Mutating a minibinder against a Nocardia phage protein

The target is phage protein Gp19/Gp15/Gp42 from Nocardia.

Target sequence: MAFATVDELEAGWRPLSQAEKDRATVLLDDAAWWLKVWFKEFGDLEALAAADEELAKGLQILSRNMVRRSMTTPVDGAGQVQQSLGPMTSTIAFRNPDGNLFVYEAERDAILTLLGVNTSGAVSMTGPGL

Starting binder sequence: SMLERFLMVLRRIIRKVREMIKEAGSPPGREKLRAVKELLRALIDMIKRKIAKIEREKGDNLSDEERRLIREIRRLIRELERLLAQ

Nothing here is measured: structures and outcomes alike are computed predictions.

Problem: Binder R12 forms a salt bridge with target D109, and binder V36 rests against target Y104 and E107. What happens with R to Y at position 12 and V to W at position 36?

Solution: Predicted affinity falls sharply. The binder shifts, Y12 only grazes the target, and W36 meets target M88, A106 and E107. Binder positions 12 and 16 both lose their salt bridges to target D109. Lost charge pairing, added bulk or both could be responsible.

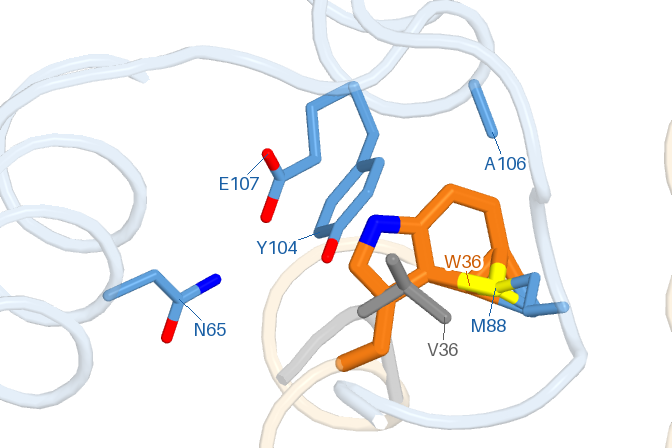
V to W at position 36, with the old side chain gray, the new one orange, and target residues including Y104 and E107 blue. Here and below, any dashes link polar atoms that lie close in one sampled model; only those that persist from model to model count as bonds in the text.

Problem: Binder P27 has no lasting target contact, while R49 pairs with target E54. What about P to H at position 27 with R to K at position 49?

Solution: The ranking holds about steady. H27 stays off the target and K49 only brushes target E54, so this salt bridge seems dispensable.

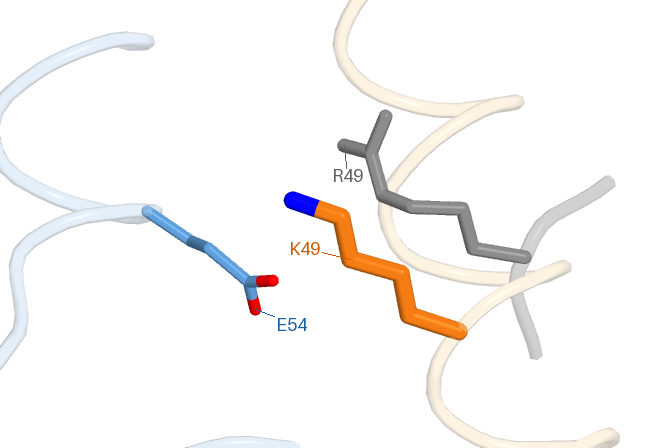
R to K at position 49, with target E54.

Problem: Binder R15 makes no consistent contact with the target. Does R to K at position 15 matter?

Solution: The mutation is predicted to be harmless. Lysine keeps the positive charge and likewise finds no steady partner.

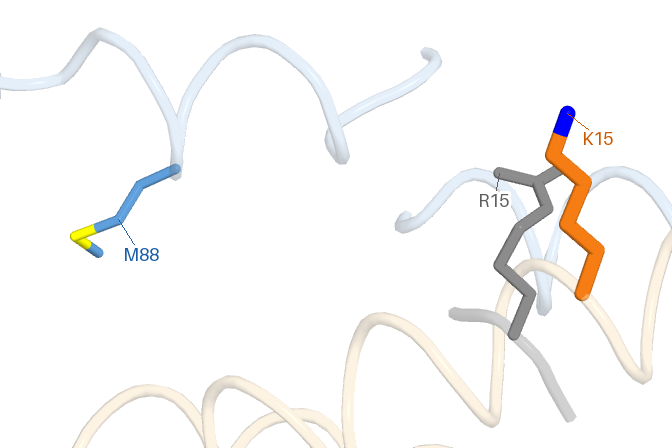
R to K at position 15, with target M88.

Problem: Binder E19 just reaches target M88. What does E to A at position 19 do?

Solution: Predicted affinity is essentially unchanged. Alanine gives up a glancing contact that probably contributes little.

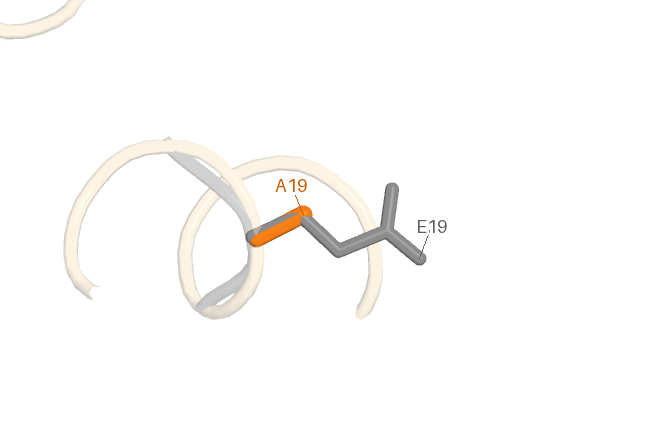
E to A at position 19, with the old binder laid onto the new pose.

Problem: Binder R34 has no steady partner, and L39 sits among target G58, I61, E107 and A110. How does R to E at position 34 fare alongside L to N at position 39?

Solution: This design is far less likely to bind, by the model, which cannot place it reliably on the target. A plausible cause is putting polar asparagine on a largely nonpolar patch, although the charge reversal at position 34 may contribute.

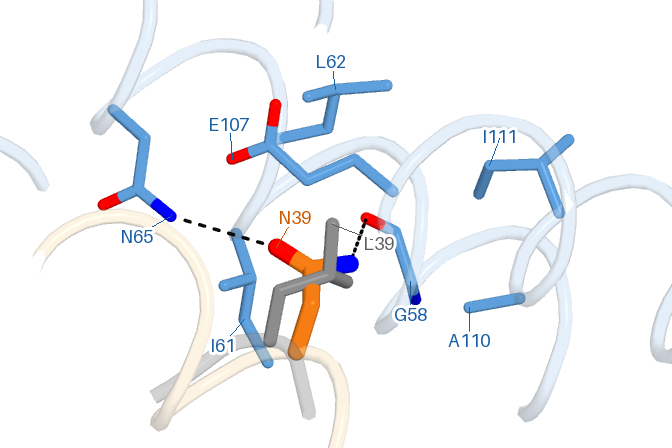
L to N at position 39, with target residues including G58, I61 and A110.

Problem: Binder R15 lacks a stable contact, and V36 touches target Y104 and E107. What follows from R to I at position 15 and V to M at position 36?

Solution: The design ranks about level with the start. I15 stays clear of the target, while M36 lies against target A106 and E107. The site appears to accept a longer, flexible nonpolar side chain.

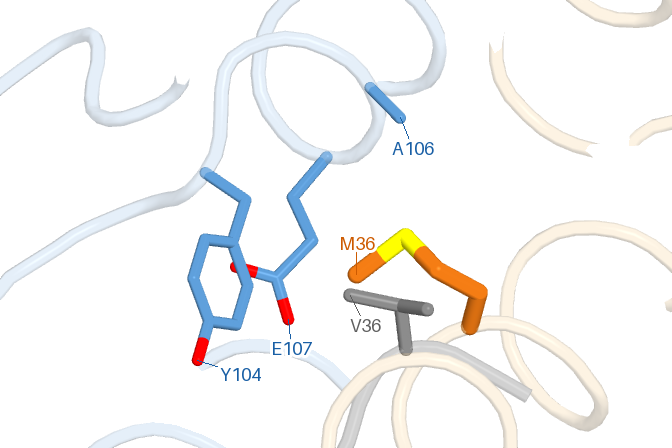
V to M at position 36, with target Y104, A106 and E107.

Problem: At that same valine beside target Y104 and E107, what does V to E at position 36 do?

Solution: Predicted affinity falls. E36 still touches target Y104 but brings a negative charge close to target E107, making repulsion the likely cause.

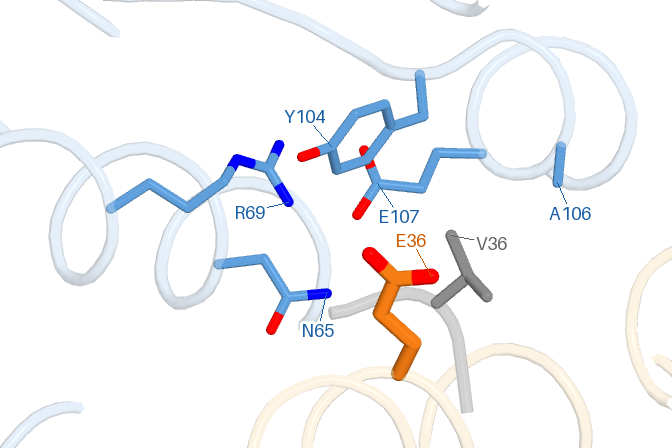
V to E at position 36, with target residues including Y104 and E107.

Problem: Binder E38 leans on target I61 and forms a salt bridge with target R64. How does E to L at position 38 compare?

Solution: It ranks lower, leaving the start as the best design so far. Leucine cannot form the salt bridge and hardly reaches either residue, which suggests that glutamate supplies both useful charge and fit.

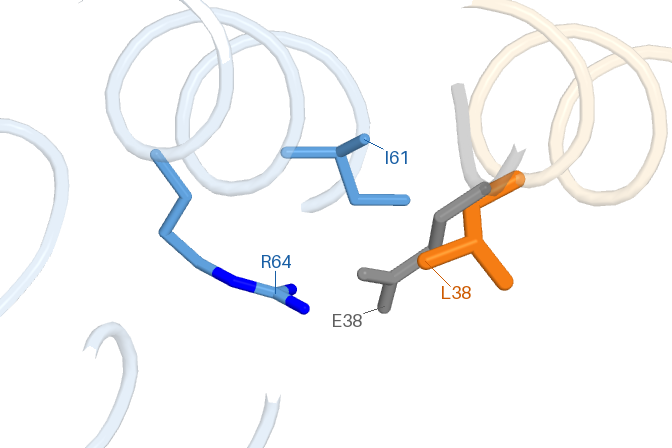
E to L at position 38, with target I61 and R64.

Problem: Binder M46 lies against target E54 and L114. What comes of M to F at position 46?

Solution: Predicted affinity rises, and this becomes the best design so far. F46 keeps both neighbors and adds target T113. The broad, rigid ring may cover this surface well enough to outweigh losses elsewhere, including the salt bridge from binder K16 to target D109.

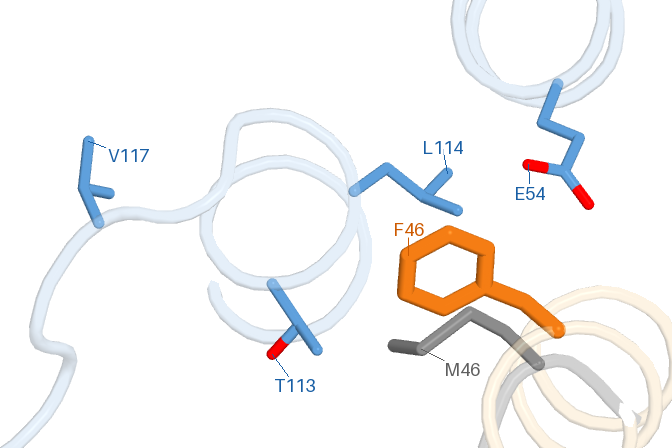
M to F at position 46, with target E54, T113, L114 and V117.

Problem: In the F46 design, binder V9 touches target D109, and binder K16 pairs with target E105. What happens with V to G at position 9 and K to S at position 16?

Solution: The result is a better predicted binder, and both mutations carry forward. G9 grazes target T113 and S16 meets target A106. The pose shifts, bringing binder I13 onto target A110 and binder L43 onto target L114. Smaller residues may let the helices settle differently, though neither mutation can be credited alone.

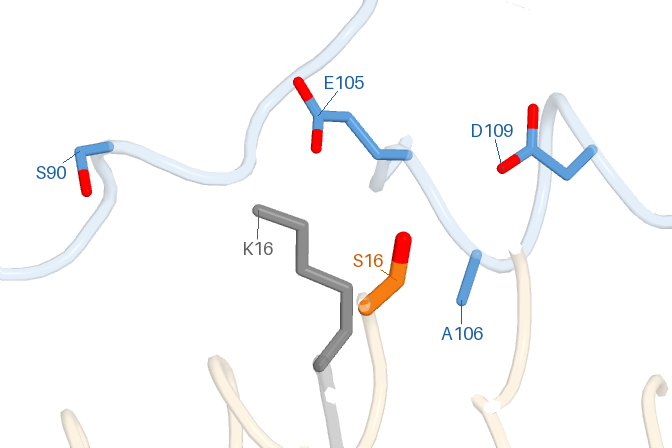
K to S at position 16, with target S90, E105, A106 and D109.

Problem: Binder A35 makes a backbone hydrogen bond to target N65, and binder A42 scarcely reaches target I61. What about A to W at position 35 with A to F at position 42?

Solution: The pair ranks higher and joins the best design so far. W35 keeps the hydrogen bond and spreads over target R68, R69, T72 and Y104. F42 nestles among target E54, K57, G58, I61 and L114. Either ring or both may help by filling space that alanine leaves empty.

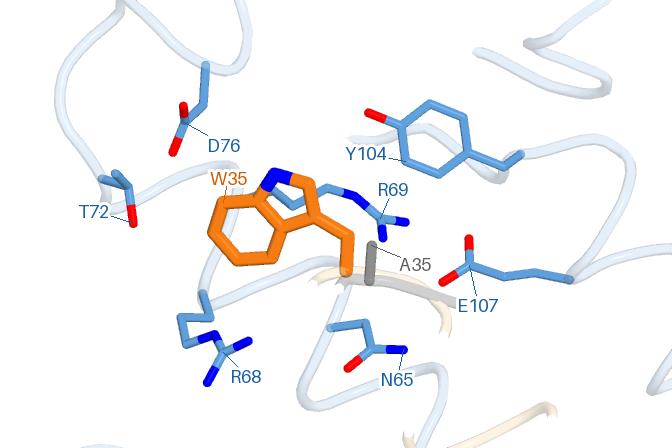
A to W at position 35, with target residues including R68, R69, T72 and Y104.

Problem: Binder F6 rests on target T113 and V117. What does F to K at position 6 change?

Solution: Predicted affinity stays about the same, and F6 is retained. Lysine only skims target T113, so the ring's contacts do not seem essential.

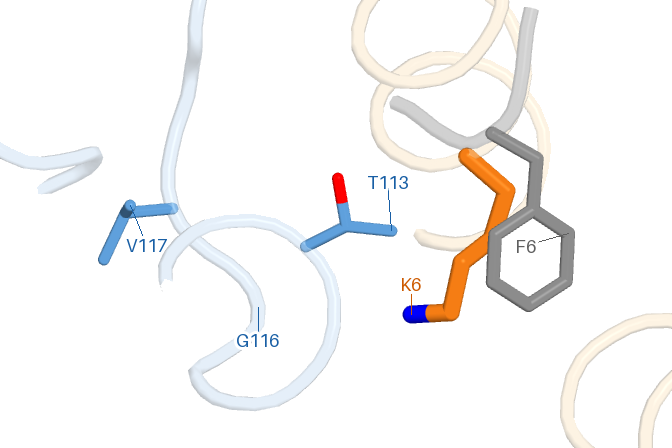
F to K at position 6, with target T113, G116 and V117.

Problem: Binder E31 has no regular contact, while F42 touches target E54, K57, G58, I61 and L114. How do E to D at position 31 and F to Y at position 42 fare?

Solution: They are predicted to be harmless and are not kept. Y42 holds the same neighbors and hydrogen bonds to the backbone of target E54, while binder K50 gains a salt bridge to that residue. These additions bring no evident benefit, perhaps because polar groups must give up water to pair.

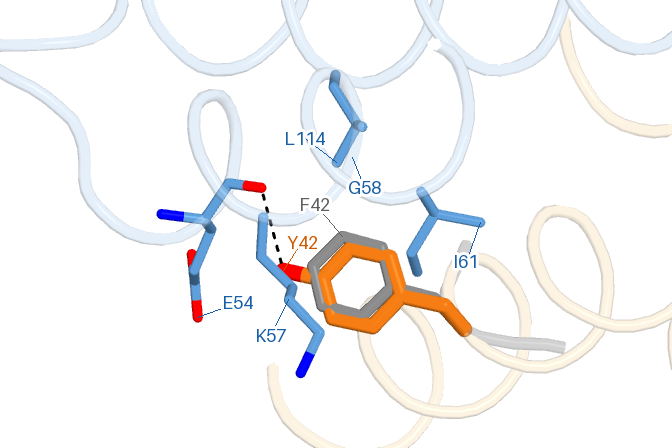
F to Y at position 42, with target E54, K57, G58, I61 and L114.

Problem: Binder M20 and W35 both touch target Y104, and W35 also covers target R68, R69 and T72. What follows from M to I at position 20 and W to D at position 35?

Solution: The ranking hardly moves, so M20 and W35 stay. I20 loses contact, while D35 keeps the backbone bond to target N65 and forms salt bridges with target R68 and R69. Charge pairing may make up for the missing ring, despite the nearby negative charge of target E107.

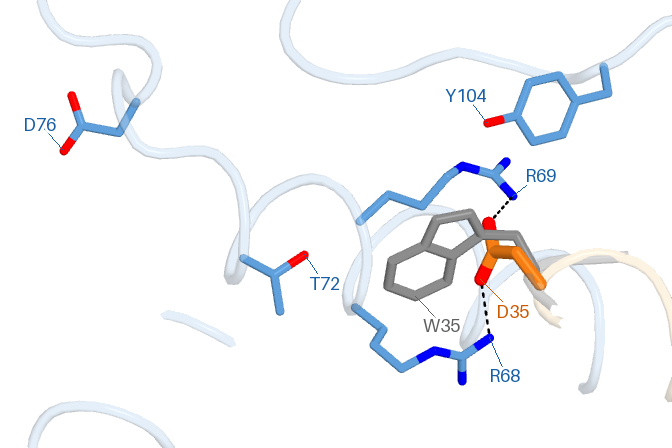
W to D at position 35, with target residues including R68 and R69.

Problem: Binder F6 contacts target T113 and V117, and binder L40 contacts target A106. What is the effect of F to S at position 6 with L to F at position 40?

Solution: The combination is predicted to be harmful. S6 only brushes target V117, F40 meets target A106 and A110, and binder W35 loses target Y104. Since position 6 tolerates lysine, bulk at position 40 is the likelier cause, but serine cannot be ruled out.

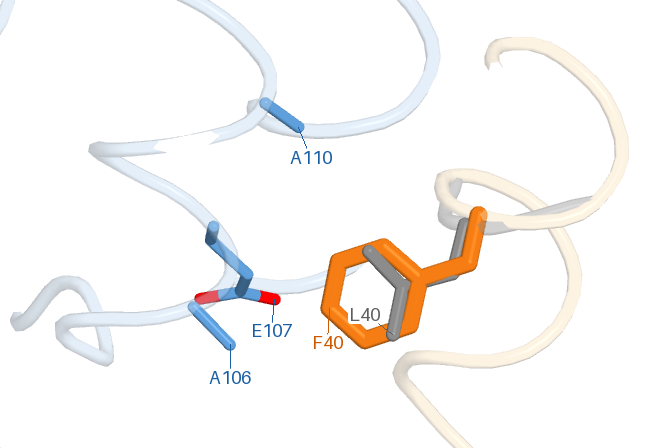
L to F at position 40, with target A106, E107 and A110.

Problem: Binder S16 sits against target E105 and A106. Does S to G at position 16 make a difference?

Solution: Predicted affinity is much the same, and serine stays. Glycine merely grazes target T91, suggesting that serine's particular contacts matter little.

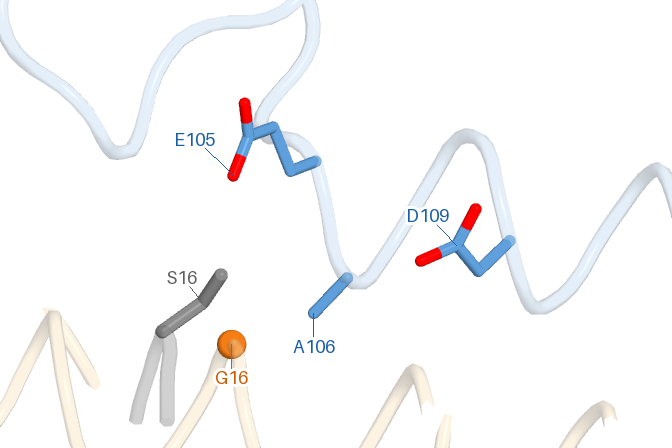
S to G at position 16, with target E105, A106 and D109.

Problem: Binder G9 lightly touches target T113, while binder E23, in a loop, contacts target T89 and hydrogen bonds to T91. What about G to A at position 9 and E to R at position 23?

Solution: By the model, this design is about as likely to bind, and it is not carried forward. A9 rests on target T113, while R23 meets target P87 and M88 and hydrogen bonds to S90. The target loop seems to accept either arrangement.

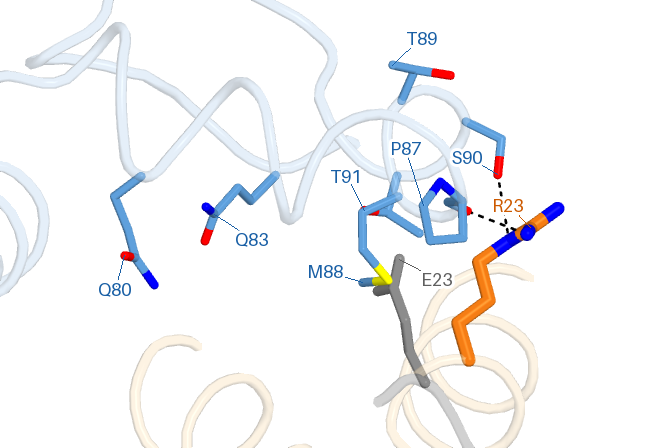
E to R at position 23, with target residues including P87, M88, S90 and T91.

The best design overall ranks far higher than the start. It carries V to G at position 9, K to S at position 16, A to W at position 35, A to F at position 42 and M to F at position 46.

Final binder sequence: SMLERFLMGLRRIIRSVREMIKEAGSPPGREKLRWVKELLRFLIDFIKRKIAKIEREKGDNLSDEERRLIREIRRLIRELERLLAQ

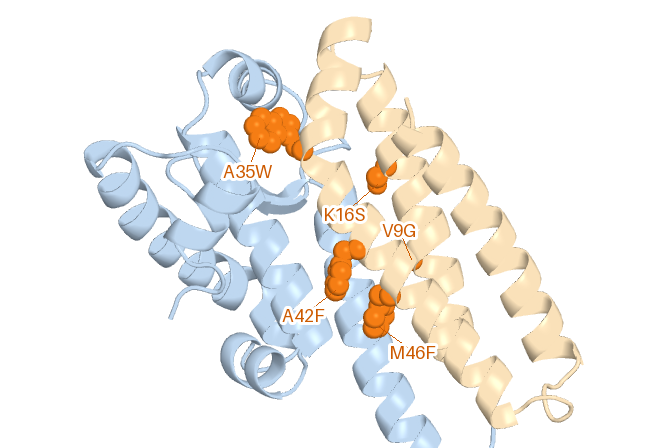
The final complex, with the target pale blue, the binder pale orange, and side chains that differ from the start as orange spheres.

The predictions favor a binder whose second helix lays a nonpolar face across target G58, I61, A110, T113 and L114. That means leucines at binder positions 39 and 43, an aromatic ring at 42, and phenylalanine at 46, the only mutation predicted to help in isolation. Beside this face, they favor glutamate at 38 to pair with target R64, and a moderately sized nonpolar residue at 36. Position 35 appears able to meet target R68 and R69 with either a large ring or a negative charge.

On the binder's first helix, the predictions favor small residues at 9 and 16 together. They argue against a negative charge at binder position 36, next to target E107, and against trading the glutamate at 38 for leucine. Less certainly, because these mutations come in pairs, they warn against a polar residue at 39, bulky rings at 36 or 40, and giving up the arginine at 12.